# Fitting a nanobody to a DUF493 protein

This site on a DUF493 domain-containing protein from Sphingobacteriaceae poses a mixed chemical problem. Aromatic residues on the helices and a methionine-rich C-terminus offer greasy surface to bury, but nearby lysines, asparagines and backbone groups need polar partners if water is pushed away. A nanobody has to accommodate both.

Target sequence: MEDQNKIINFQNLDDGLDKGKDFYVTFKEKLEQVQAFPGKYNFKFIVKNQEGRIEDLKTIFPEDTIQKNESKNGSYVSVTILKEVKDADEVVAYYKKAGTIEGIMML

Starting nanobody: QVQLVETGGGLVQPGGSLKLSCAASGSIAGFTAVGWYRQAPGKQRELVATMDFNGYEISEDSVKGRFTISRDNAKNTVYLQMNSLKPEDTAVYYCNAIIIFLNPLEYWGQGTQVTVSS

Backbone model:
């Protein structure tokens, strides 16, 4: 099976998305409608429970605490990263970086 | 506010099947990821299966091929079909929902007991 990083795809969102728009444009607009910036954003991911995956996240979030939420003996773990972000563009940029991690699910 | 209530747990023999349901008191359509987690006595909670808002699924390796997560947005319900149950699957099973846009709000159910024993 290909270790495809997961690109966010909102096809199942039933939100009336304009077919000509890039998905991240719509995501950004909705995020700006519900949250003020600068502000804290709570990134949540599921990653394979393998030695390099937490290191990959630490490379992307080097100054942030990565909280692991489940058993370290499971095949996957969910992680939470609470981060102050300056705007919605920064949130999108971190999601795009995280999407390069093998087997990641962005929550 | 969304409240999640799990049902369908119980006592079952090894090799048996159960279907867990998780009813939501509010809409879970849209940008919502859903999932099932479990916690056995004396152990940390672990992921069982999850489905993101795109329908992409992840399952714990020990349950792949045996457990299937699904959702019915019209009924605001999440399911876990559990087949070929083993004693190792004994745990309290928790339903979870996460709304990605809203500075993620996480909702958890109270849990339902699944016991697999002869």
């Amino acid at each position: 099976m290909e270790d495809q990083n997961k690109i966010i795809n909102f096809q199942n969102l039933d939100d009336g998305l304009d077919k000509g728009k890039d998905f991240y444009v719509t995501f950004k607009e909705k995020l700006e409608q519900v949250q003020a910036f600068p502000g804290k954003y709570n990134f949540k991911f599921i990653v394979k429970n393998q030695e390099g995956r937490i290191e990959d996240l630490k490379t992307i979030f080097p100054e942030d605490t990565i909280q692991k939420n489940e058993s370290k003996n499971g095949s996957y773990v969910s992680v939470t990263i609470l981060k102050e972000v300056k705007d919605a563009d920064e949130v999108v940029a971190y999601y795009k970086k995280a999407g390069t991690i093998e087997g990641i699910m962005m929550l | 506010q969304v409240q999640l209530v799990e049902t369908g747990g119980g006592l079952v023999q090894p090799g048996g099947s159960l279907k867990l349901s998780c009813a939501a008191s509010g809409s879970i359509a849209g940008f919502t990821a859903v999932g099932w987690y479990r916690q056995a006595p004396g152990k940390q909670r672990e992921l069982v299966a999850t489905m993101d808002f795109n329908g992409y699924e992840i399952s714990e390796d020990s349950v792949k091929g045996r457990f299937t997560i699904s959702r019915d947005n019209a009924k605001n319900t999440v399911y876990l079909q559990m087949n070929s149950l083993k004693p190792e699957d004994t745990a309290v099973y928790y339903c979870n929902a996460i709304i990605i846009f809203l500075n993620p709000l996480e909702y958890w159910g109270q849990g339902t007991q699944v016991t697999v024993s002869s």

All structures and binding changes here come from a computational model's assessment of predicted interfaces, not from measurement. Numbering runs sequentially along each chain and follows no antibody scheme. Each round mutates the running best, always within the binder's three loops, CDR1 to CDR3, and is compared with it.

Round 1. P104G, in CDR3, ranks higher than the start and becomes the running best. The proline rests against target Y41 and N42, whereas glycine only grazes these and K44. Binder N54 also loses its hold on target N9. Contacts alone don't explain the gain, though glycine may let the loop relax into a shape that proline forbids.

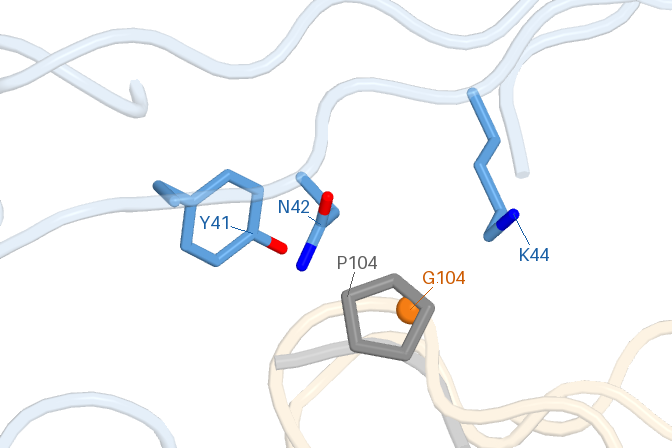
P104G beside target Y41, N42 and K44, with the old side chain gray, the new one orange and target residues blue. Here and below, any dashes link polar atoms that lie close in one sampled model; some don't hold up in repeat predictions, and the text doesn't count them.

Round 2. G30F+N103S, in CDR1 and CDR3, underperforms badly in silico. Binder G30 has no lasting contact, but N103 hydrogen-bonds to the backbone of target K40 and N42. Serine may be too short to do the same, although the model cannot place this variant reliably and either mutation could be responsible.

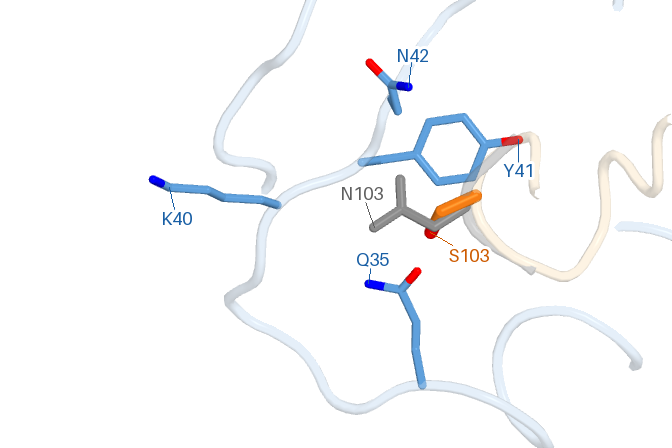
N103S with target Q35, K40, Y41 and N42.

Round 3. N54E+Y56K+I100P is predicted to bind more tightly, and all three mutations carry forward. In CDR2, E54 trades a glancing contact with target F10 for packing against F23, Y24 and M106, plus a hydrogen bond to Y24. Binder K56 stays on target M105 and adds a bond to the I104 backbone. In CDR3, P100 keeps target F27 but gives up L107 and a bond to Y41. The pose shifts, and binder D52 gains a bond to the target M106 backbone. Better polar anchoring of CDR2 is a plausible cause, but no mutation is isolated.

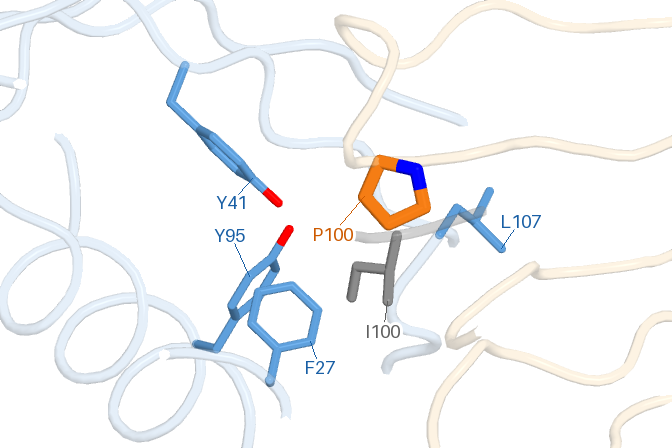
I100P among target F27, Y41, Y95 and L107.

Round 4. E57V+F101L+E106H ranks far lower. CDR2 position 57 only brushes target M105 either way. In CDR3, F101 covers target F27, K30, L31 and V34, while leucine, in a shifted pose, retains just K30. Binder H106 forfeits the salt bridge to target K44. Lost packing and lost charge pairing could both contribute.

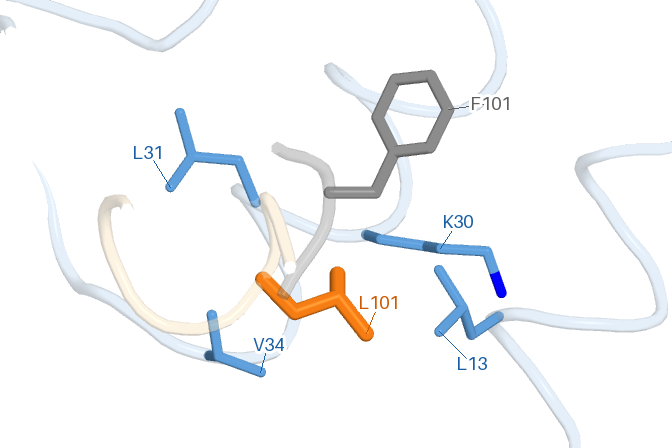
F101L near target K30, L31 and V34, with the old binder overlaid on the new pose.

Round 5. G104I is predicted to destabilize the complex severely. Isoleucine presses against target N42 and K44, which glycine only skims, but the neighboring binder N103 loses a hydrogen bond to N42. Since glycine also beats proline here, this part of CDR3 seems to value flexibility or small size over extra packing.

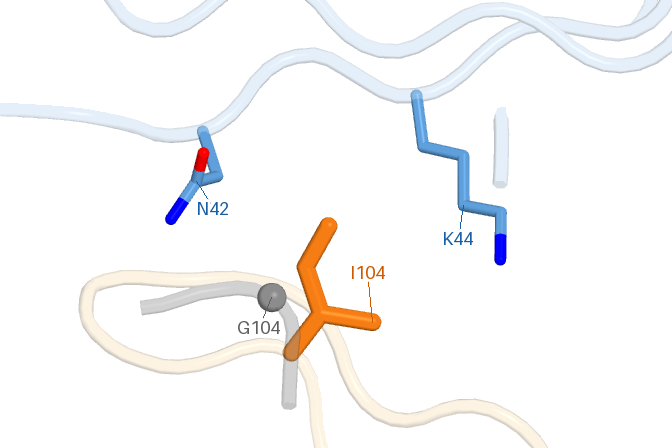
G104I next to target N42 and K44.

Round 6. G30F+E54D+I98L, spanning all three loops, ranks much lower, and its binding geometry is uncertain. In the running best, G30 grazes target I8, E54 bonds to target Y24, and I98 lies against target K44 and L107. Added bulk, a shorter acid or altered branching might each disturb that fit.

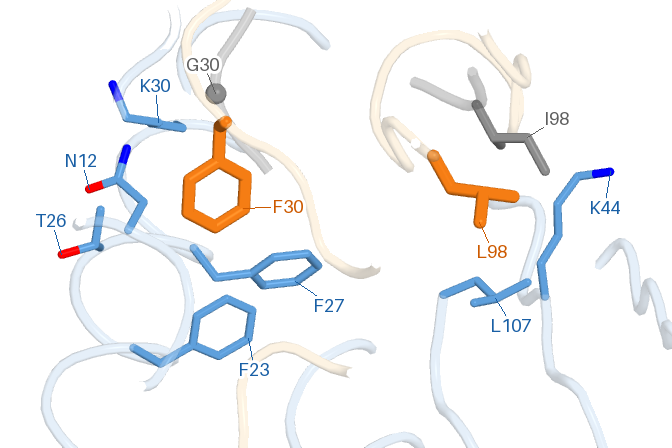
G30F and I98L with target F23, F27, K44 and L107.

Round 7. G30D+F31E+S59M is predicted to bind far more weakly. In CDR1, F31 lies along the target helix at F23, T26, F27 and K30, and glutamate replaces all this with a salt bridge to K30. Binder positions 30 and 59 make little contact before or after. The pose moves, separating binder D52 from target M106. A new charge pair is probably poor compensation for uncovering aromatic surface.

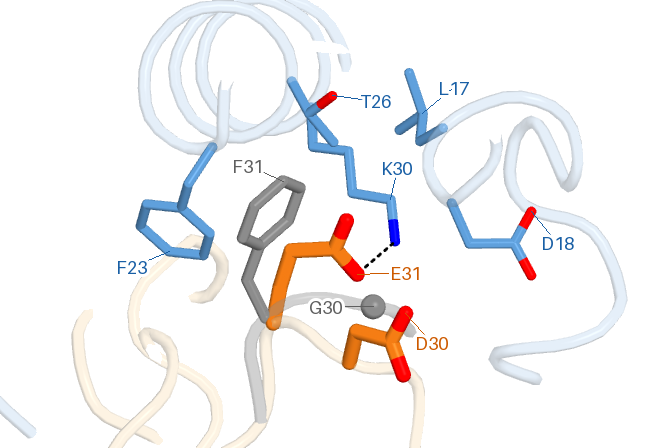
F31E and G30D near target F23, T26 and K30, with the old binder overlaid on the new pose.

Round 8. I98Q+E106Y underperforms heavily in silico and yields no trustworthy pose. Both original CDR3 residues engage target K44, I98 by packing and E106 by charge. Lysine has a greasy stem and a positive tip, so making one partner polar and the other neutral may undermine both kinds of recognition.

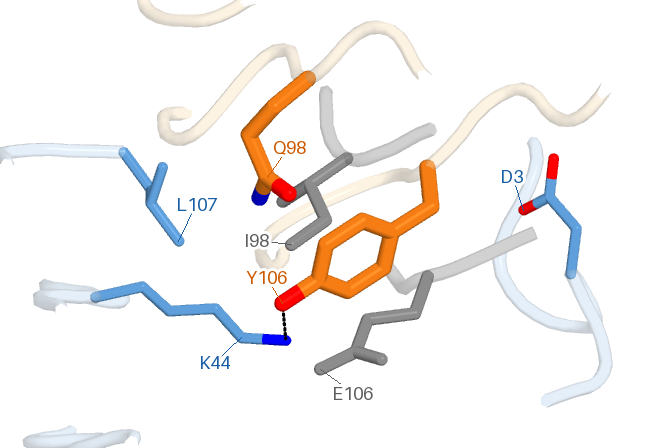
I98Q and E106Y with target D3, K44 and L107.

Round 9. F31M+F101L outperforms the running best in silico and replaces it. Flexible M31 keeps target F23, T26 and F27 and exchanges K30 for L13, while L101 holds target F27, K30 and L31 but not V34. Binder P100 and N103 gain hydrogen bonds to target Y41 and K40, respectively. F101L also appears in round 4, so that loss probably reflects its companions or the particular combination.

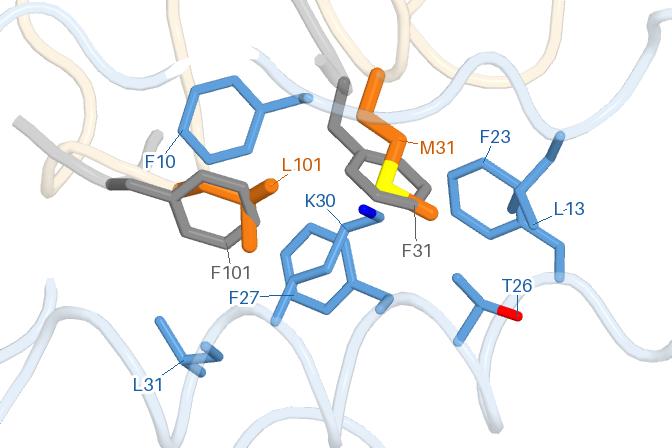
F31M and F101L against target L13, F23, T26, F27, K30 and L31.

Round 10. G26T+G30R+D52Y ranks far lower. The two CDR1 glycines have little or no contact with the target, whereas D52 in CDR2 sits against target M105 and M106 and bonds to the latter's backbone. Without a dependable pose, the loss of that anchor cannot be separated from possible strain in CDR1.

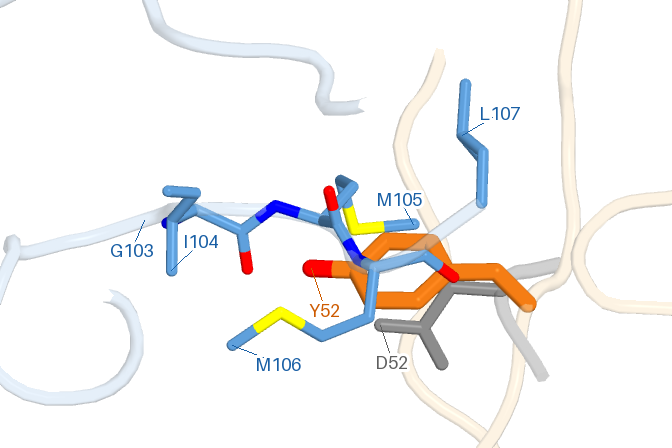
D52Y near target M105, M106 and L107, with the variant overlaid on the earlier design's pose.

Round 11. I58P, in CDR2, is predicted to bind more weakly. Proline keeps target Y76 and M105 but loses I46, which binder L47 picks up. The nearby framework residue E60 also lets go of target G74 and its hydrogen bonds to S75, suggesting that proline distorts the adjoining backbone.

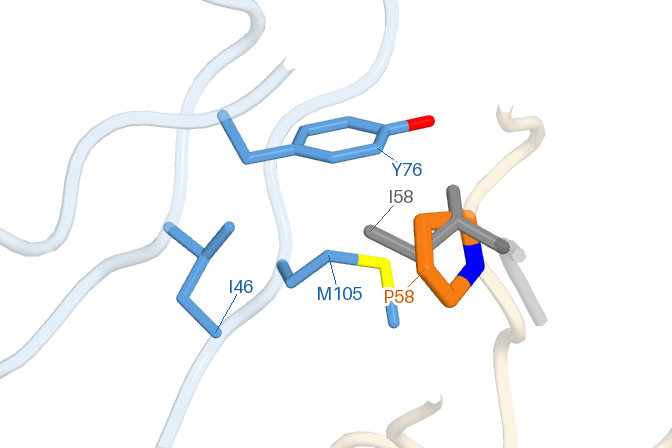
I58P beside target I46, Y76 and M105.

Round 12. With I58L+I98F+L101D, the model predicts a strongly destabilized complex. Binder L58 loses target I46, while F98 retains target K44 and L107. Binder D101 leaves target F27, K30 and L31 for a backbone bond with N42, and binder N103 loses bonds to target K40 and N42. Placing a charge at a hydrophobic contact is a likely cost, though it is not tested alone.

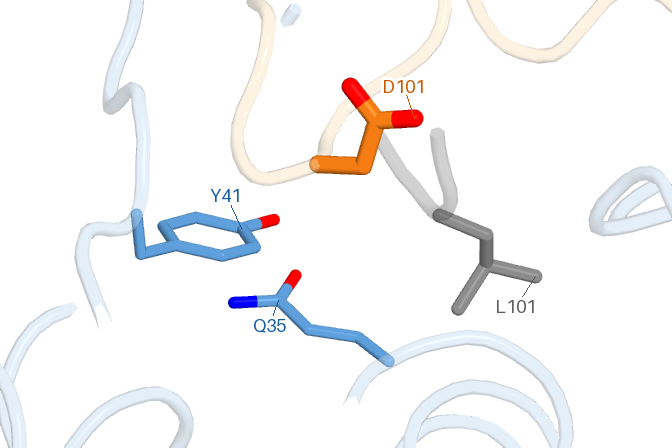
L101D near target Q35 and Y41, with the old binder overlaid on the new pose.

Round 13. D52Y by itself ranks far lower. Tyrosine still touches target M105 but loses both the packing and the backbone bond at M106. Binder M31 also slips off target T26 and F27, and binder F53 off target Y24, as though the ring were wedging the surfaces apart. This mutation could be enough to account for round 10.

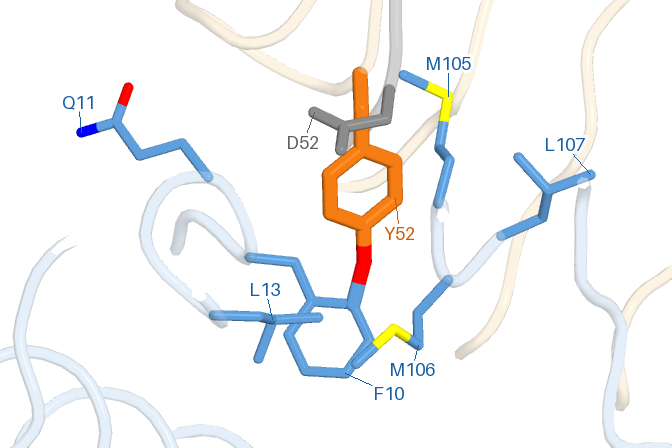
D52Y with target M105, M106 and L107, the old binder superimposed on the new pose.

Round 14. I99M, in CDR3, leaves the ranking essentially unchanged and is not kept. Isoleucine merely brushes target F10, and methionine finds no steady partner, as expected of a side chain at the margin of the interface.

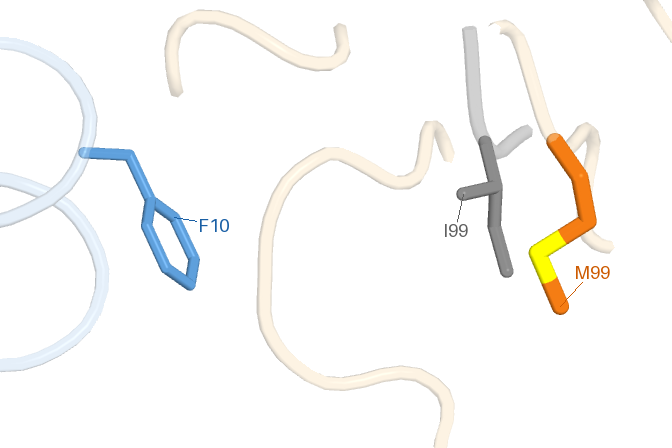
I99M near target F10.

Round 15. M31I+F53L underperforms in silico. Binder I31 loses target T26. In CDR2, L53 preserves the contacts with target M106 and L107, including a backbone bond, but misses F23, Y24 and Y95. Hydrogen bonds from binder E54 to target Y24 and binder G104 to target K44 also disappear. The aromatic cluster may prefer a ring, although position 31 could share the blame.

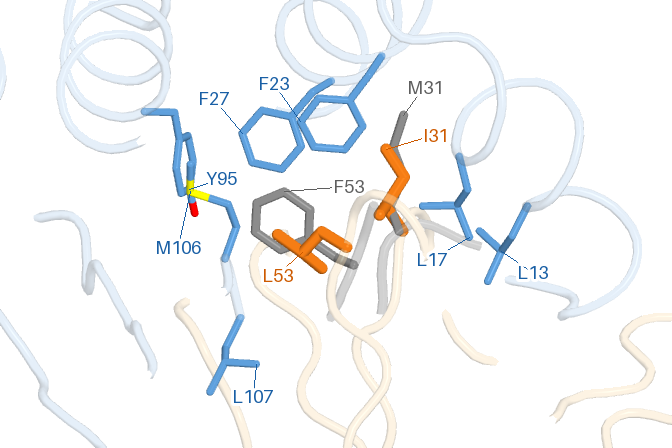
F53L and M31I among target L13, F23, F27, Y95, M106 and L107.

Round 16. A29G, in CDR1, is predicted to bind about as tightly as the running best, which stays in place. Removing the methyl group costs only a faint contact with target F10, which apparently contributes little.

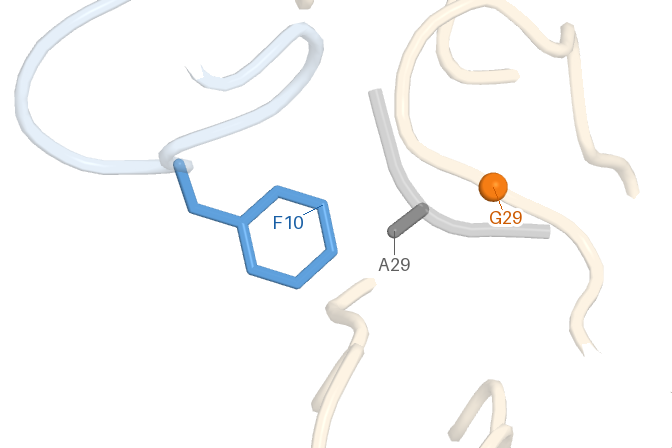
A29G near target F10.

Round 17. F53Y+N103T+L105S ranks much lower. In a shifted pose, Y53 touches target F10 and F23 but loses Y24, Y95, M106 and L107. Binder T103 meets target Q35 and keeps only a backbone bond to N42 from the former network, while position 105 remains out of contact. New framework contacts with target E70 and S71 do not make up the difference. The added hydroxyl may fit poorly in the aromatic cluster, and threonine may lack asparagine's reach.

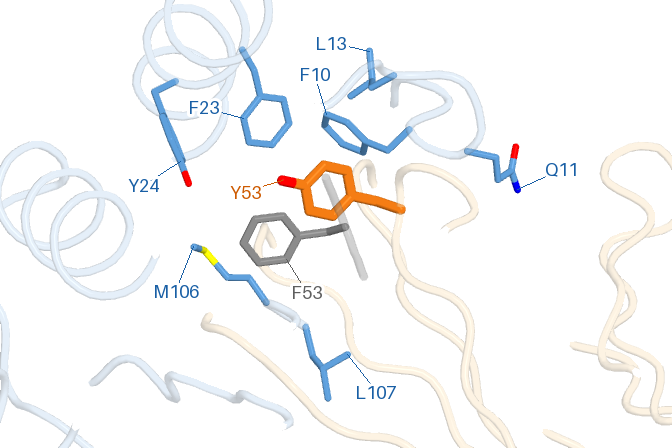
F53Y with target F10, F23, Y24, M106 and L107.

Round 18. L102M, in CDR3, ranks about level with the running best and is not adopted. Leucine has no persistent contact, and methionine reaches target I8. Touching this N-terminal loop residue seems to add little.

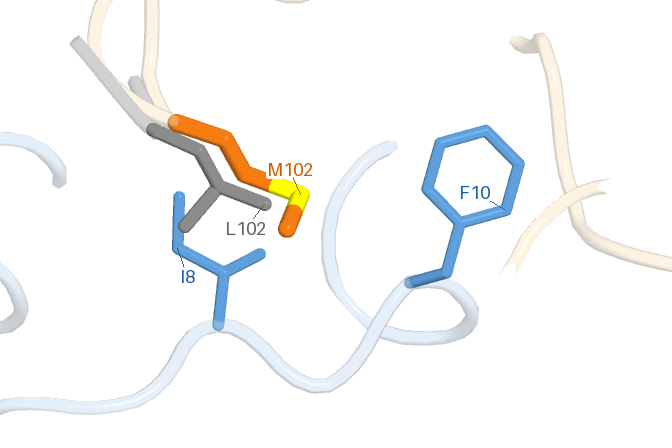
L102M beside target I8 and F10.

The best design overall comes from round 9 and carries F31M+N54E+Y56K+I100P+F101L+P104G. It ranks far higher than the start, and its interface is predicted with confidence.

Final nanobody: QVQLVETGGGLVQPGGSLKLSCAASGSIAGMTAVGWYRQAPGKQRELVATMDFEGKEISEDSVKGRFTISRDNAKNTVYLQMNSLKPEDTAVYYCNAIIPLLNGLEYWGQGTQVTVSS

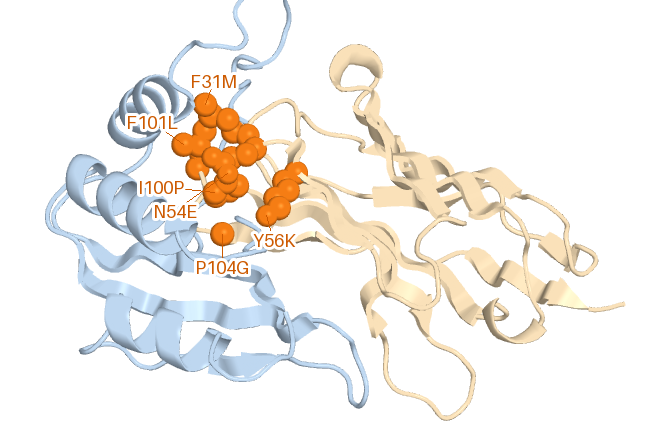
The final complex, with the target pale blue, the binder pale orange and side chains that differ from the start as orange spheres.

For this target, the predictions favor hydrophobic cover over the helical face. Binder M31 and L101 together span target F23, T26, F27, K30 and L31, while a phenylalanine at 53 links target F23, Y24 and Y95 to the C-terminal M106 and L107. Aliphatic side chains also suit the strands, with binder I58 on target I46 and Y76 and binder I98 along target K44.

Around that packing, they favor well-placed polar groups. Binder D52 and K56 bond to the target's C-terminal backbone, E54 to target Y24, and N103 to target K40 and N42. Acidic E106 pairs with target K44, and framework E60 and D61 hold target S75. In CDR3, P100 and G104 contribute bonds through their own backbones.

The clearest warnings come from single mutations: avoid tyrosine at 52, proline at 58, and proline or isoleucine at 104. Combined mutations argue less firmly against acids at 31 or 101 and against replacing G30, F53, I98, N103 or E106. Conservative changes at 29, 99 and 102 make little predicted difference. Above all, the model favors keeping the hydrophobic cover and the hydrogen bonds intact together over adding a contact at the expense of either.